# Mutating a nanobody against a bacterial anti-sigma factor antagonist

The target was a bacterial anti-sigma factor antagonist.

Target sequence: MENKLKVKVSLIDDKICVLTIFGELTIFSNDFDLFVKEVNAYMKMGIFRFILDLTNLNYIDSSGIGVIIRLATNASKHNTKIITICNNAQVLRIFSVSNIDKILKFVKSVNEGLEFYNNDQGVSQ

Starting nanobody, numbered sequentially along the chain: DVQLVESGGGLVHPGGSLRLSCAASGRTFSLKGMGWFRQAPGKDREFVAAIVLNGDIEYYADSVQGRFTISRDNDKNSVYLQMNSLKPEDTAVYYCAASRSPLLLPLRGVYDYWGRGTQVTVSS

Computed backbone of the complex, before any changes:
């Protein structure tokens, strides 16, 4: 069986990066190193708002979790959080065991993530 | 030393589909990424989609996400843009571009080679 990682990237309004990730995000995935370099390049450009659509993510290892932690740490420096969409019970258990679920913001859809960043003031009308 | 030739443009009604092709020739071994930009009359050239040639990382402008799909055929040194659910605002000259870097492909400045363009017209 192929160990496959596929990523779709969309940059919205030059400030919100949506990462749609399919397959497995591990040190052994076919494009793992390139994915890390690309994420780092966006952060160096000043992008700190990331929406991780993990709907089709089947597995993640400690290296993949490391990437998510780096994104979350960068967002925290800018007084915000990264947004995550994930319904896979196995991946969610890995997040819980690794304690990264406490530093992520979970939503049900990309649109909810976009609404979060657009309403970043936190003021209810 | 690299030439890019686009094809597949034309006239289509709103809601229709077109498939653009871009063939690279010459010293193609150095290419790491390819993509599509477009320019409507009176506007700046804007990013549409791109793909890393030795991987499964794809990039899309927000305005085309979910409607357009980029793909590649490395044996033919070609990339394709499948354009579905076309709208009048998709009317533009579409340009193929190629880069020796796989990084930051939405940025126009990373591209080393450009095609001559192919016209896409979506008429109501």
């Amino acid at each position: 069986m192929e160990n496959k990682l596929k990523v779709k990237v969309s940059l919205i309004d030059d400030k919100i990066c949506v990462l749609t990730i399919f397959g497995e995000l591990t040190i052994f995935s076919n494009d793992f190193d390139l994915f890390v370099k690309e994420v780092n390049a966006y952060m160096k450009m000043g992008i700190f708002r990331f929406i991780l659509d993990l709907t089709n993510l089947n597995y993640i290892d400690s290296s993949g979790i490391g990437v998510i932690i780096r994104l979350a740490t960068n967002a925290s420096k800018h007084n915000t959080k990264i947004i995550t969409i994930c319904n896979n019970a196995q991946v969610l258990r890995i997040f819980s065991v690794s304690n990264i679920d406490k530093i992520l913001k979970f939503v049900k859809s990309v649109n909810e993530g976009l609404e979060f960043y657009n309403n970043d003031q936190g003021v209810s009308q | 030393d690299v030439q890019l030739v686009e094809s597949g443009g034309g006239l289509v009604h709103p809601g229709g589909s077109l498939r653009l092709s871009c063939a690279a020739s010459g010293r193609t071994f150095s290419l790491k990424g390819m993509g599509w930009f477009r320019q409507a009359p009176g506007k700046d050239r804007e990013f549409v989609a791109a793909i890393v040639l030795n991987g499964d990382i794809e990039y899309y402008a927000d305005s085309v996400q979910g409607r357009f799909t980029i793909s590649r055929d490395n044996d033919k040194n070609s990339v394709y843009l499948q354009m579905n659910s076309l709208k009048p605002e998709d009317t533009a000259v579409y340009y193929c571009a190629a880069s020796r870097s796989p990084l930051l492909l939405p940025l126009r400045g990373v591209y080393d080679y450009w095609g001559r363009g192919t016209q896409v017209t979506v008429s109501s």

Every effect on binding described here, like every structure, was computed rather than measured.

## V52G

Computed binding went down with V52G, in the binder's CDR2. Glycine removes a branched hydrophobic side chain and loosens the backbone. Neither the starting design nor the mutant could be placed reliably on the target, however, so no contact explained the drop.

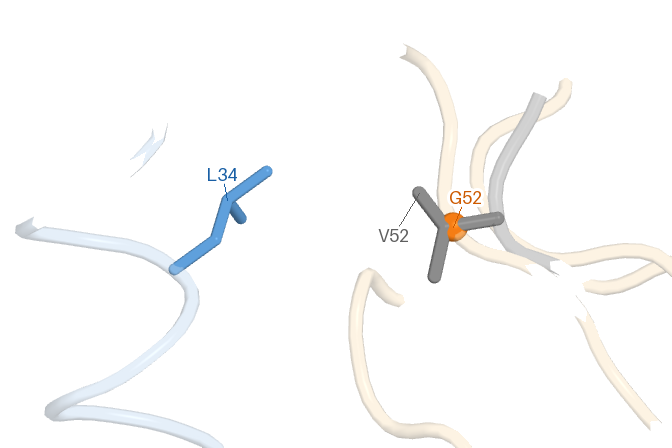
V52G near target Leu34, with the old side chain in gray, the new in orange and the target in blue. Only one of the repeated predictions is pictured each time, with dashes for its possible hydrogen bonds; a bond that most other predictions lack is treated as absent in the text.

## D56Y/Y59E

The CDR2 mutant D56Y/Y59E scored about level with the starting design, which remained the running best. An acid became an aromatic residue and an aromatic residue became an acid, but the binding geometry stayed uncertain.

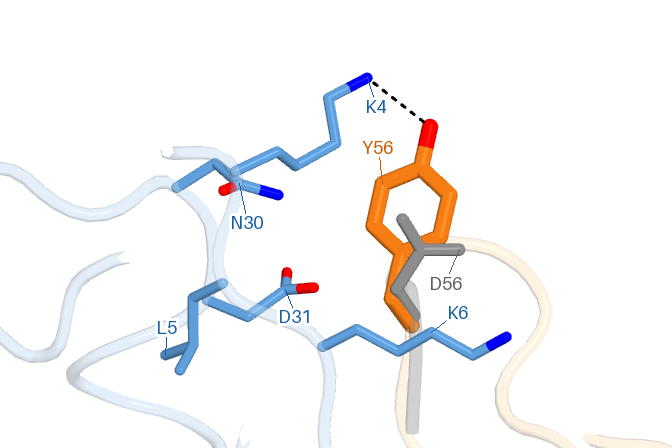
D56Y with target Lys4, Leu5, Lys6, Asn30 and Asp31.

## G55F

G55F scored below the starting design. A bulky ring in place of glycine may have restricted CDR2, though without a dependable model of the complex this was conjecture.

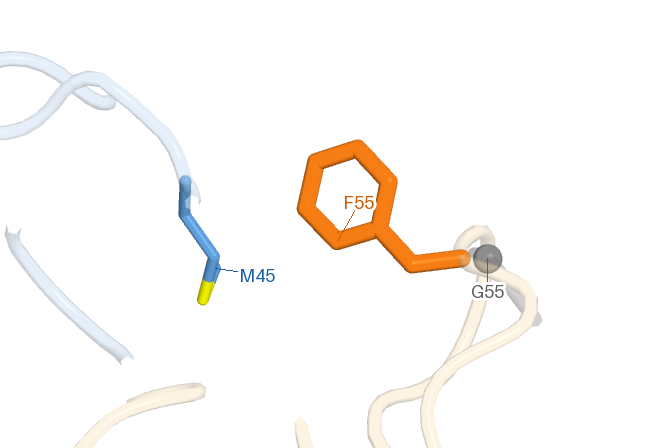
G55F near target Met45, with the old binder laid onto the new pose.

## I57T/L104D

With I57T/L104D, computed binding went down. Both mutations made a hydrophobic side chain more polar, one in CDR2 and one in CDR3. The interface remained unresolved, and neither could be singled out.

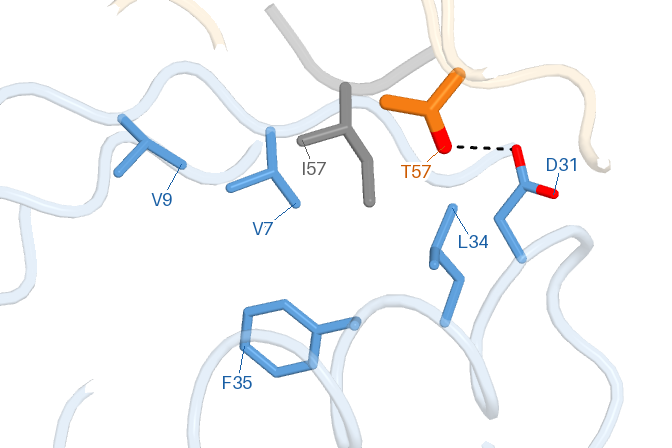
I57T with target Val7, Val9, Asp31, Leu34 and Phe35.

## Y59G/L103F

Y59G/L103F also scored below the starting design. It removed a ring from CDR2 and added one to CDR3, again yielding no trustworthy contacts to interpret.

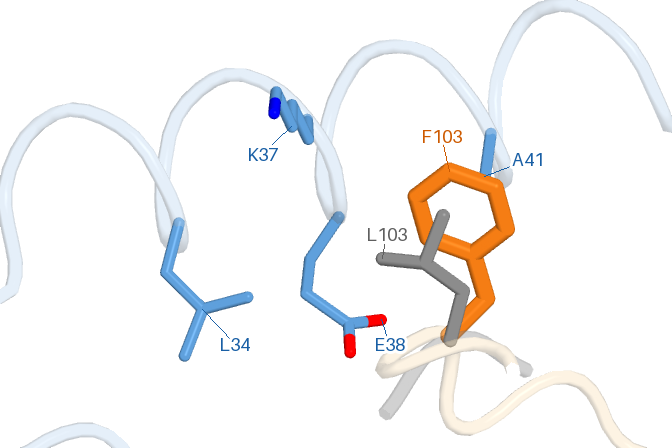
L103F with target Leu34, Lys37, Glu38 and Ala41.

## I57F

I57F sent computed binding sharply up and became the running best. The nanobody now had a well-defined placement, with Phe57 of CDR2 resting against target Val7, Asp31, Leu34 and Phe35. The flat, nonpolar ring probably filled this largely hydrophobic patch between strand and helix better than isoleucine could.

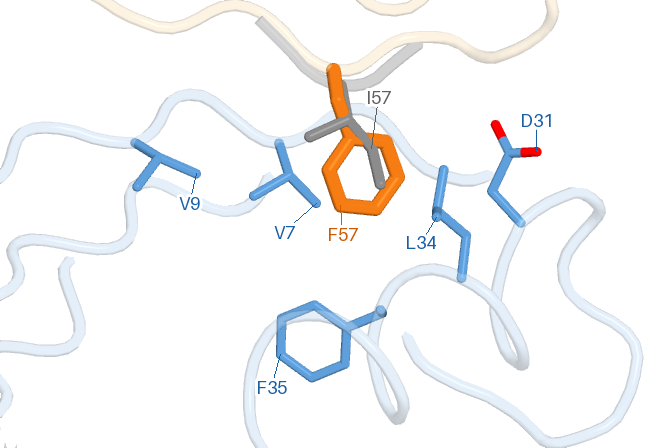
I57F with target Val7, Val9, Asp31, Leu34 and Phe35.

## E58R/L107G

E58R/L107G scored far below the running best. In CDR2, Glu58 had formed a salt bridge with target Lys6 and backbone hydrogen bonds with target Val7 and Val9, while Leu107 of CDR3 had leaned on target Met45. The mutant had no reliable placement. Charge repulsion from arginine, lost hydrophobic packing or both could have been responsible.

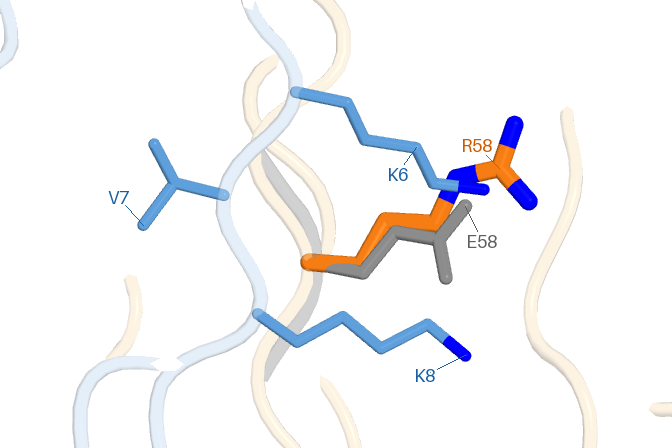
E58R near target Lys6, Val7 and Lys8, with the mutant laid onto the earlier design's pose.

## L104F/P106K

Computed binding went down steeply with L104F/P106K, in CDR3. Binder Leu104 had nestled against target Ala41, Tyr42 and Met45, its backbone hydrogen-bonded to target Glu38, whereas binder Pro106 had only grazed Tyr42. The mutant complex was poorly defined. The ring may have crowded the helix, but its effect was inseparable from the lysine's.

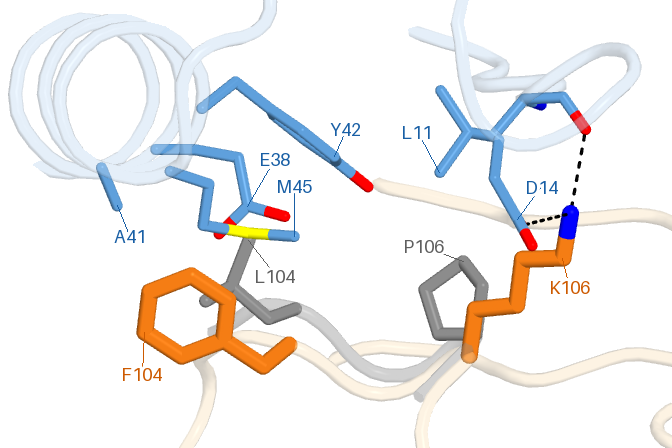
L104F/P106K with target residues including Glu38, Ala41, Tyr42 and Met45.

## D56E/F57Y

D56E/F57Y, although chemically conservative, scored far below the running best. Binder Asp56 had lain against target Lys6, with backbone hydrogen bonds to target Val7 and Asp31. Lengthening it while adding a hydroxyl to the neighboring ring left the placement uncertain. The hydroxyl may have suited the hydrophobic patch poorly, but neither mutation was tried alone.

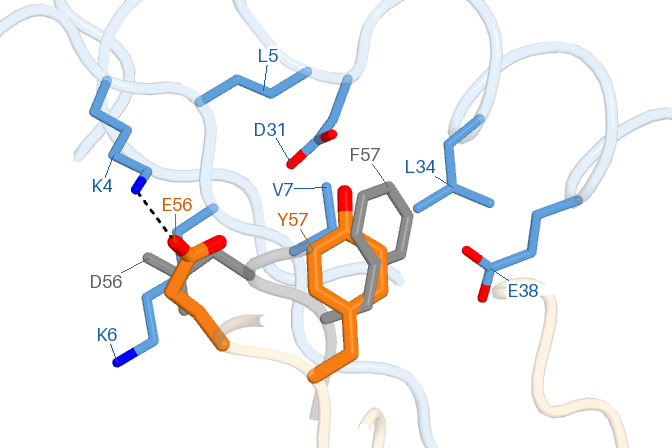
D56E/F57Y with target residues including Lys6, Val7, Asp31 and Leu34.

## G55S/P102S

G55S/P102S scored above the running best, and both mutations were carried forward. In CDR2, Ser55 kept glycine's faint contact with target Asp31 and also brushed target Leu34. In CDR3, Pro102 had packed against Leu34, whereas Ser102 only skimmed it and target Glu38.

Binder Asp56 gained a salt bridge to target Lys4 but lost its hydrogen bond to Asp31, and binder Glu58 lost its bridge to target Lys6. These mixed changes did not clearly explain the gain or assign it to either serine.

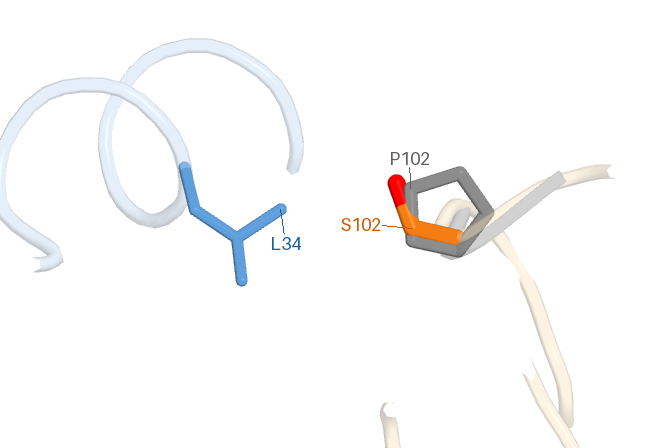
P102S beside target Leu34.

## V52I/D56S

Computed binding went down with V52I/D56S. Binder Ile52 pressed against target Leu34, which valine had hardly reached. Binder Ser56 still lay against target Lys6 and formed hydrogen bonds to target Asp31 and the Leu5 backbone, but the salt bridge to target Lys4 was gone. The new contacts apparently did not repay what the pair of mutations cost.

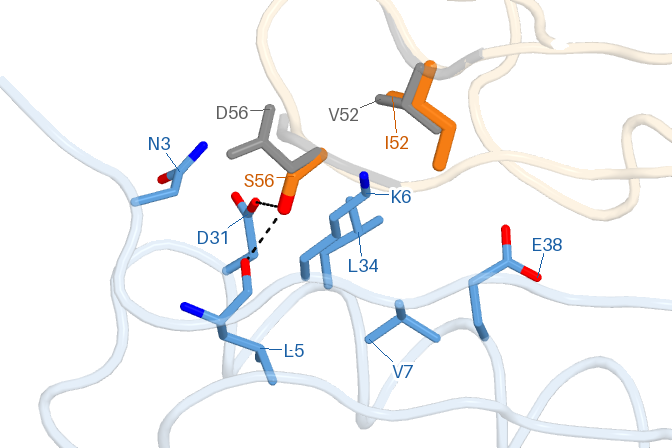
V52I/D56S with target residues including Leu5, Lys6, Asp31 and Leu34.

## F57W

F57W scored far below the running best. Phenylalanine's fit against target Val7, Asp31, Leu34 and Phe35 gave way to an unresolved interface. Tryptophan was probably too large or differently shaped for the site, suggesting that an aromatic ring alone was not enough.

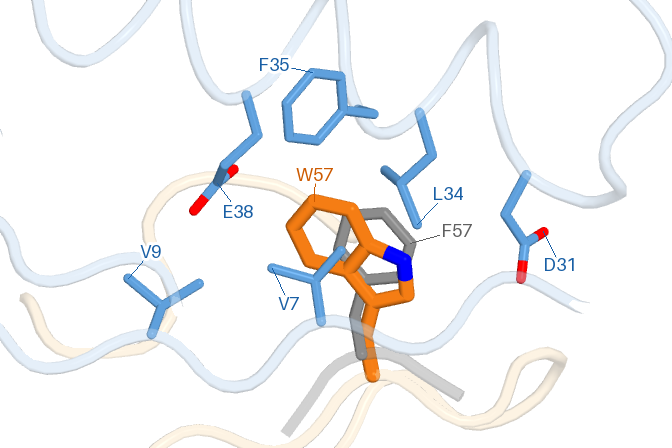
F57W with target residues including Val7, Asp31, Leu34 and Phe35.

## E58A/S102L

With E58A/S102L, computed binding went far down. Binder Glu58 had paired its backbone with target Val7 and Val9, and binder Ser102 had lightly touched the helix. The mutant could not be placed with confidence. Alanine can make the same backbone bonds, so the lost charge or leucine's added bulk seemed likelier causes.

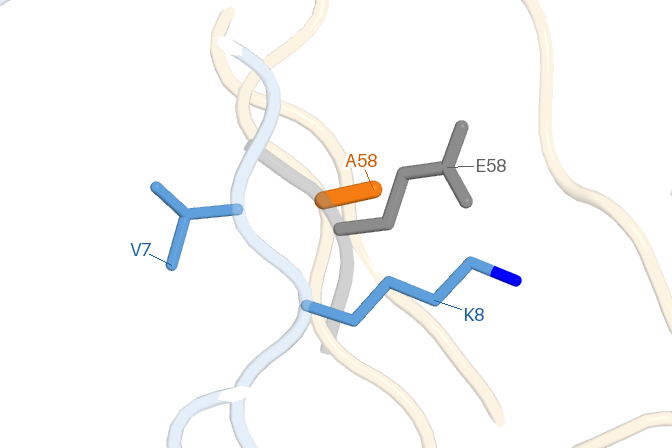
E58A beside target Val7 and Lys8.

## S102G

S102G scored below the running best. Glycine made the same marginal contacts with target Leu34 and Glu38 as serine, so contacts did not explain the difference. A more flexible CDR3 was one possible reason.

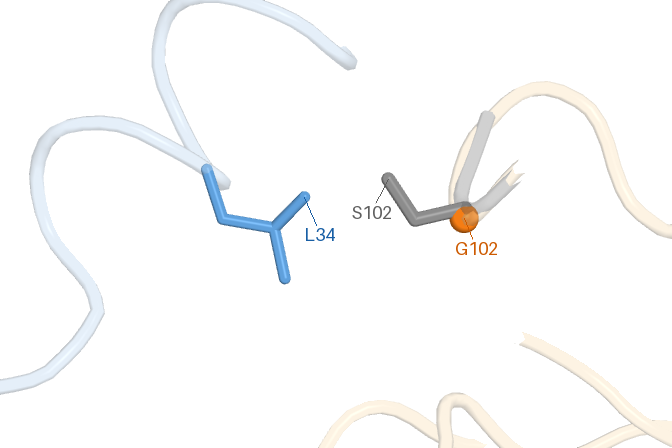
S102G beside target Leu34.

## V52R/Y59G

V52R/Y59G drove computed binding sharply down. Binder Arg52 packed against target Leu34, hydrogen-bonded to its backbone and formed a salt bridge with target Glu38. Binder Tyr59, however, had covered target Val9 and Glu38 and hydrogen-bonded to the latter, whereas Gly59 scarcely reached Val9.

Binder Phe57 also traded target Leu34 and Phe35 for Val9 and Glu38, and binder Leu105 replaced Leu104 against target Ala41. Losing the tyrosine and rearranging this packing may have outweighed arginine's new bonds.

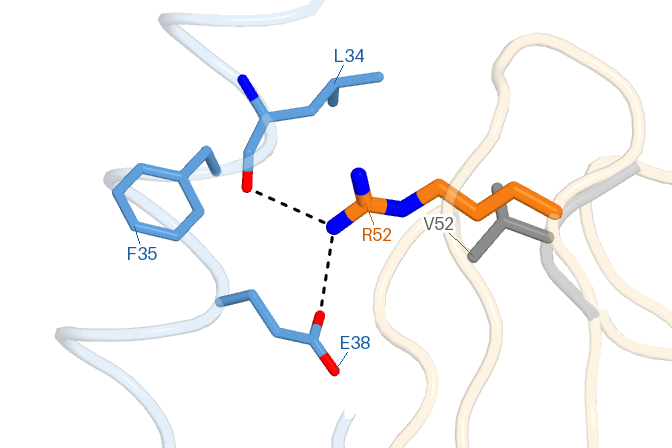
V52R with target Leu34, Phe35 and Glu38.

## L104Y

L104Y scored far below the running best. Leucine had sat against target Ala41, Tyr42 and Met45, but tyrosine left no dependable binding geometry. This single mutation, consistent with L104F/P106K, suggested that an aromatic ring fitted this part of the helix poorly.

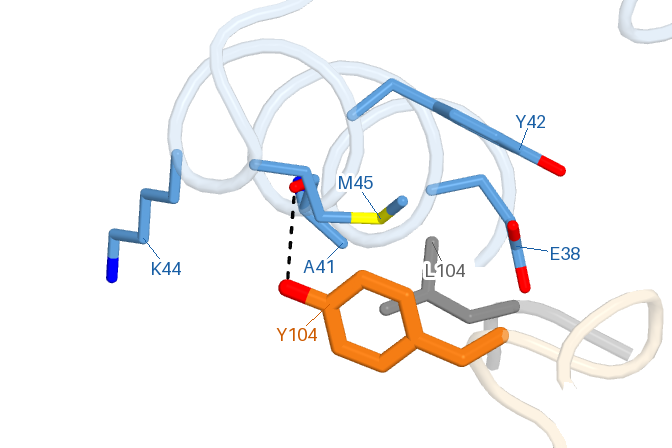
L104Y with target Glu38, Ala41, Tyr42, Lys44 and Met45.

## P106N

Computed binding went up greatly with P106N, which became the running best. Where proline had only grazed target Tyr42, binder Asn106 formed a hydrogen bond to it. That bond, perhaps helped by a less constrained CDR3 backbone, plausibly explained the gain, which came despite the loss of binder Asp56's salt bridge to target Lys4.

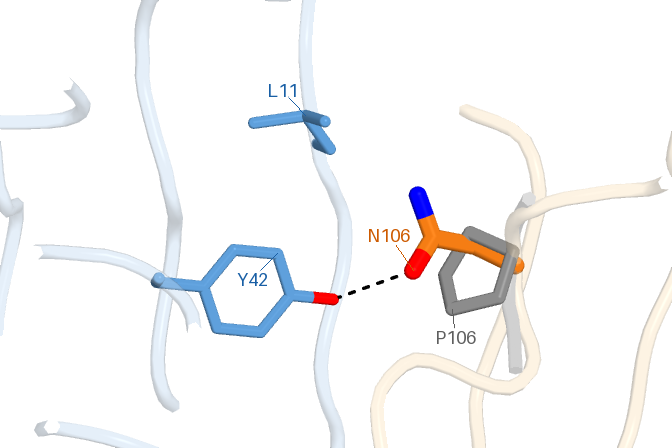
P106N with target Leu11 and Tyr42.

## The final design

The overall best design carried G55S/I57F/P102S/P106N. It scored far above the starting design and had a confidently predicted interface.

Final sequence: DVQLVESGGGLVHPGGSLRLSCAASGRTFSLKGMGWFRQAPGKDREFVAAIVLNSDFEYYADSVQGRFTISRDNDKNSVYLQMNSLKPEDTAVYYCAASRSSLLLNLRGVYDYWGRGTQVTVSS

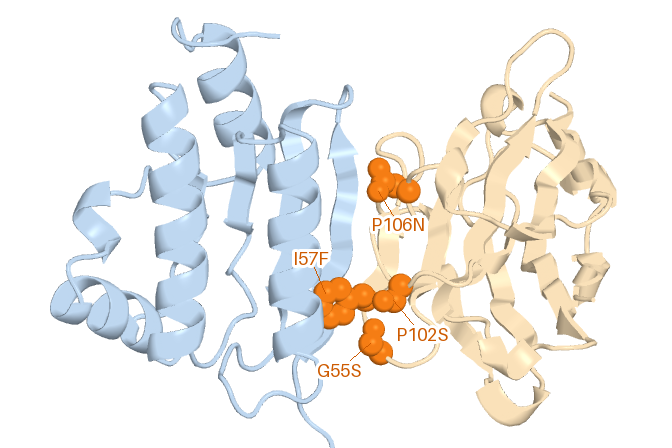
The whole final complex, with the target in pale blue, the binder in pale orange and side chains that differ from the start as orange spheres.

## What this target wants from a binder

The predictions favored a binder that engaged both a strand and a helix of the target. Binder Asp56, Glu58 and framework Tyr60 paired backbone to backbone with the strand at target Val7 and Val9. Beside them, binder Phe57 contacted both strand and helix, and Tyr59 offered a ring and a hydrogen bond to target Glu38. Acids at binder positions 56 and 58 seemed to suit the nearby target lysines, although individual salt bridges came and went.

Along the helix, the favored design placed Leu103 against target Lys37 and Glu38, Leu104 against target Ala41, Tyr42 and Met45, and Leu107 against Met45. Asparagine at binder position 106 supplied a hydrogen-bonding partner for target Tyr42, and small, polar serines at 55 and 102 were favored as a pair.

The predictions argued against tryptophan at binder position 57, tyrosine at 104, phenylalanine at 55, and glycine at 52 or 102. Replacing binder Asp56, Glu58, Tyr59 or Leu107 also looked risky, though that evidence came only from double mutants.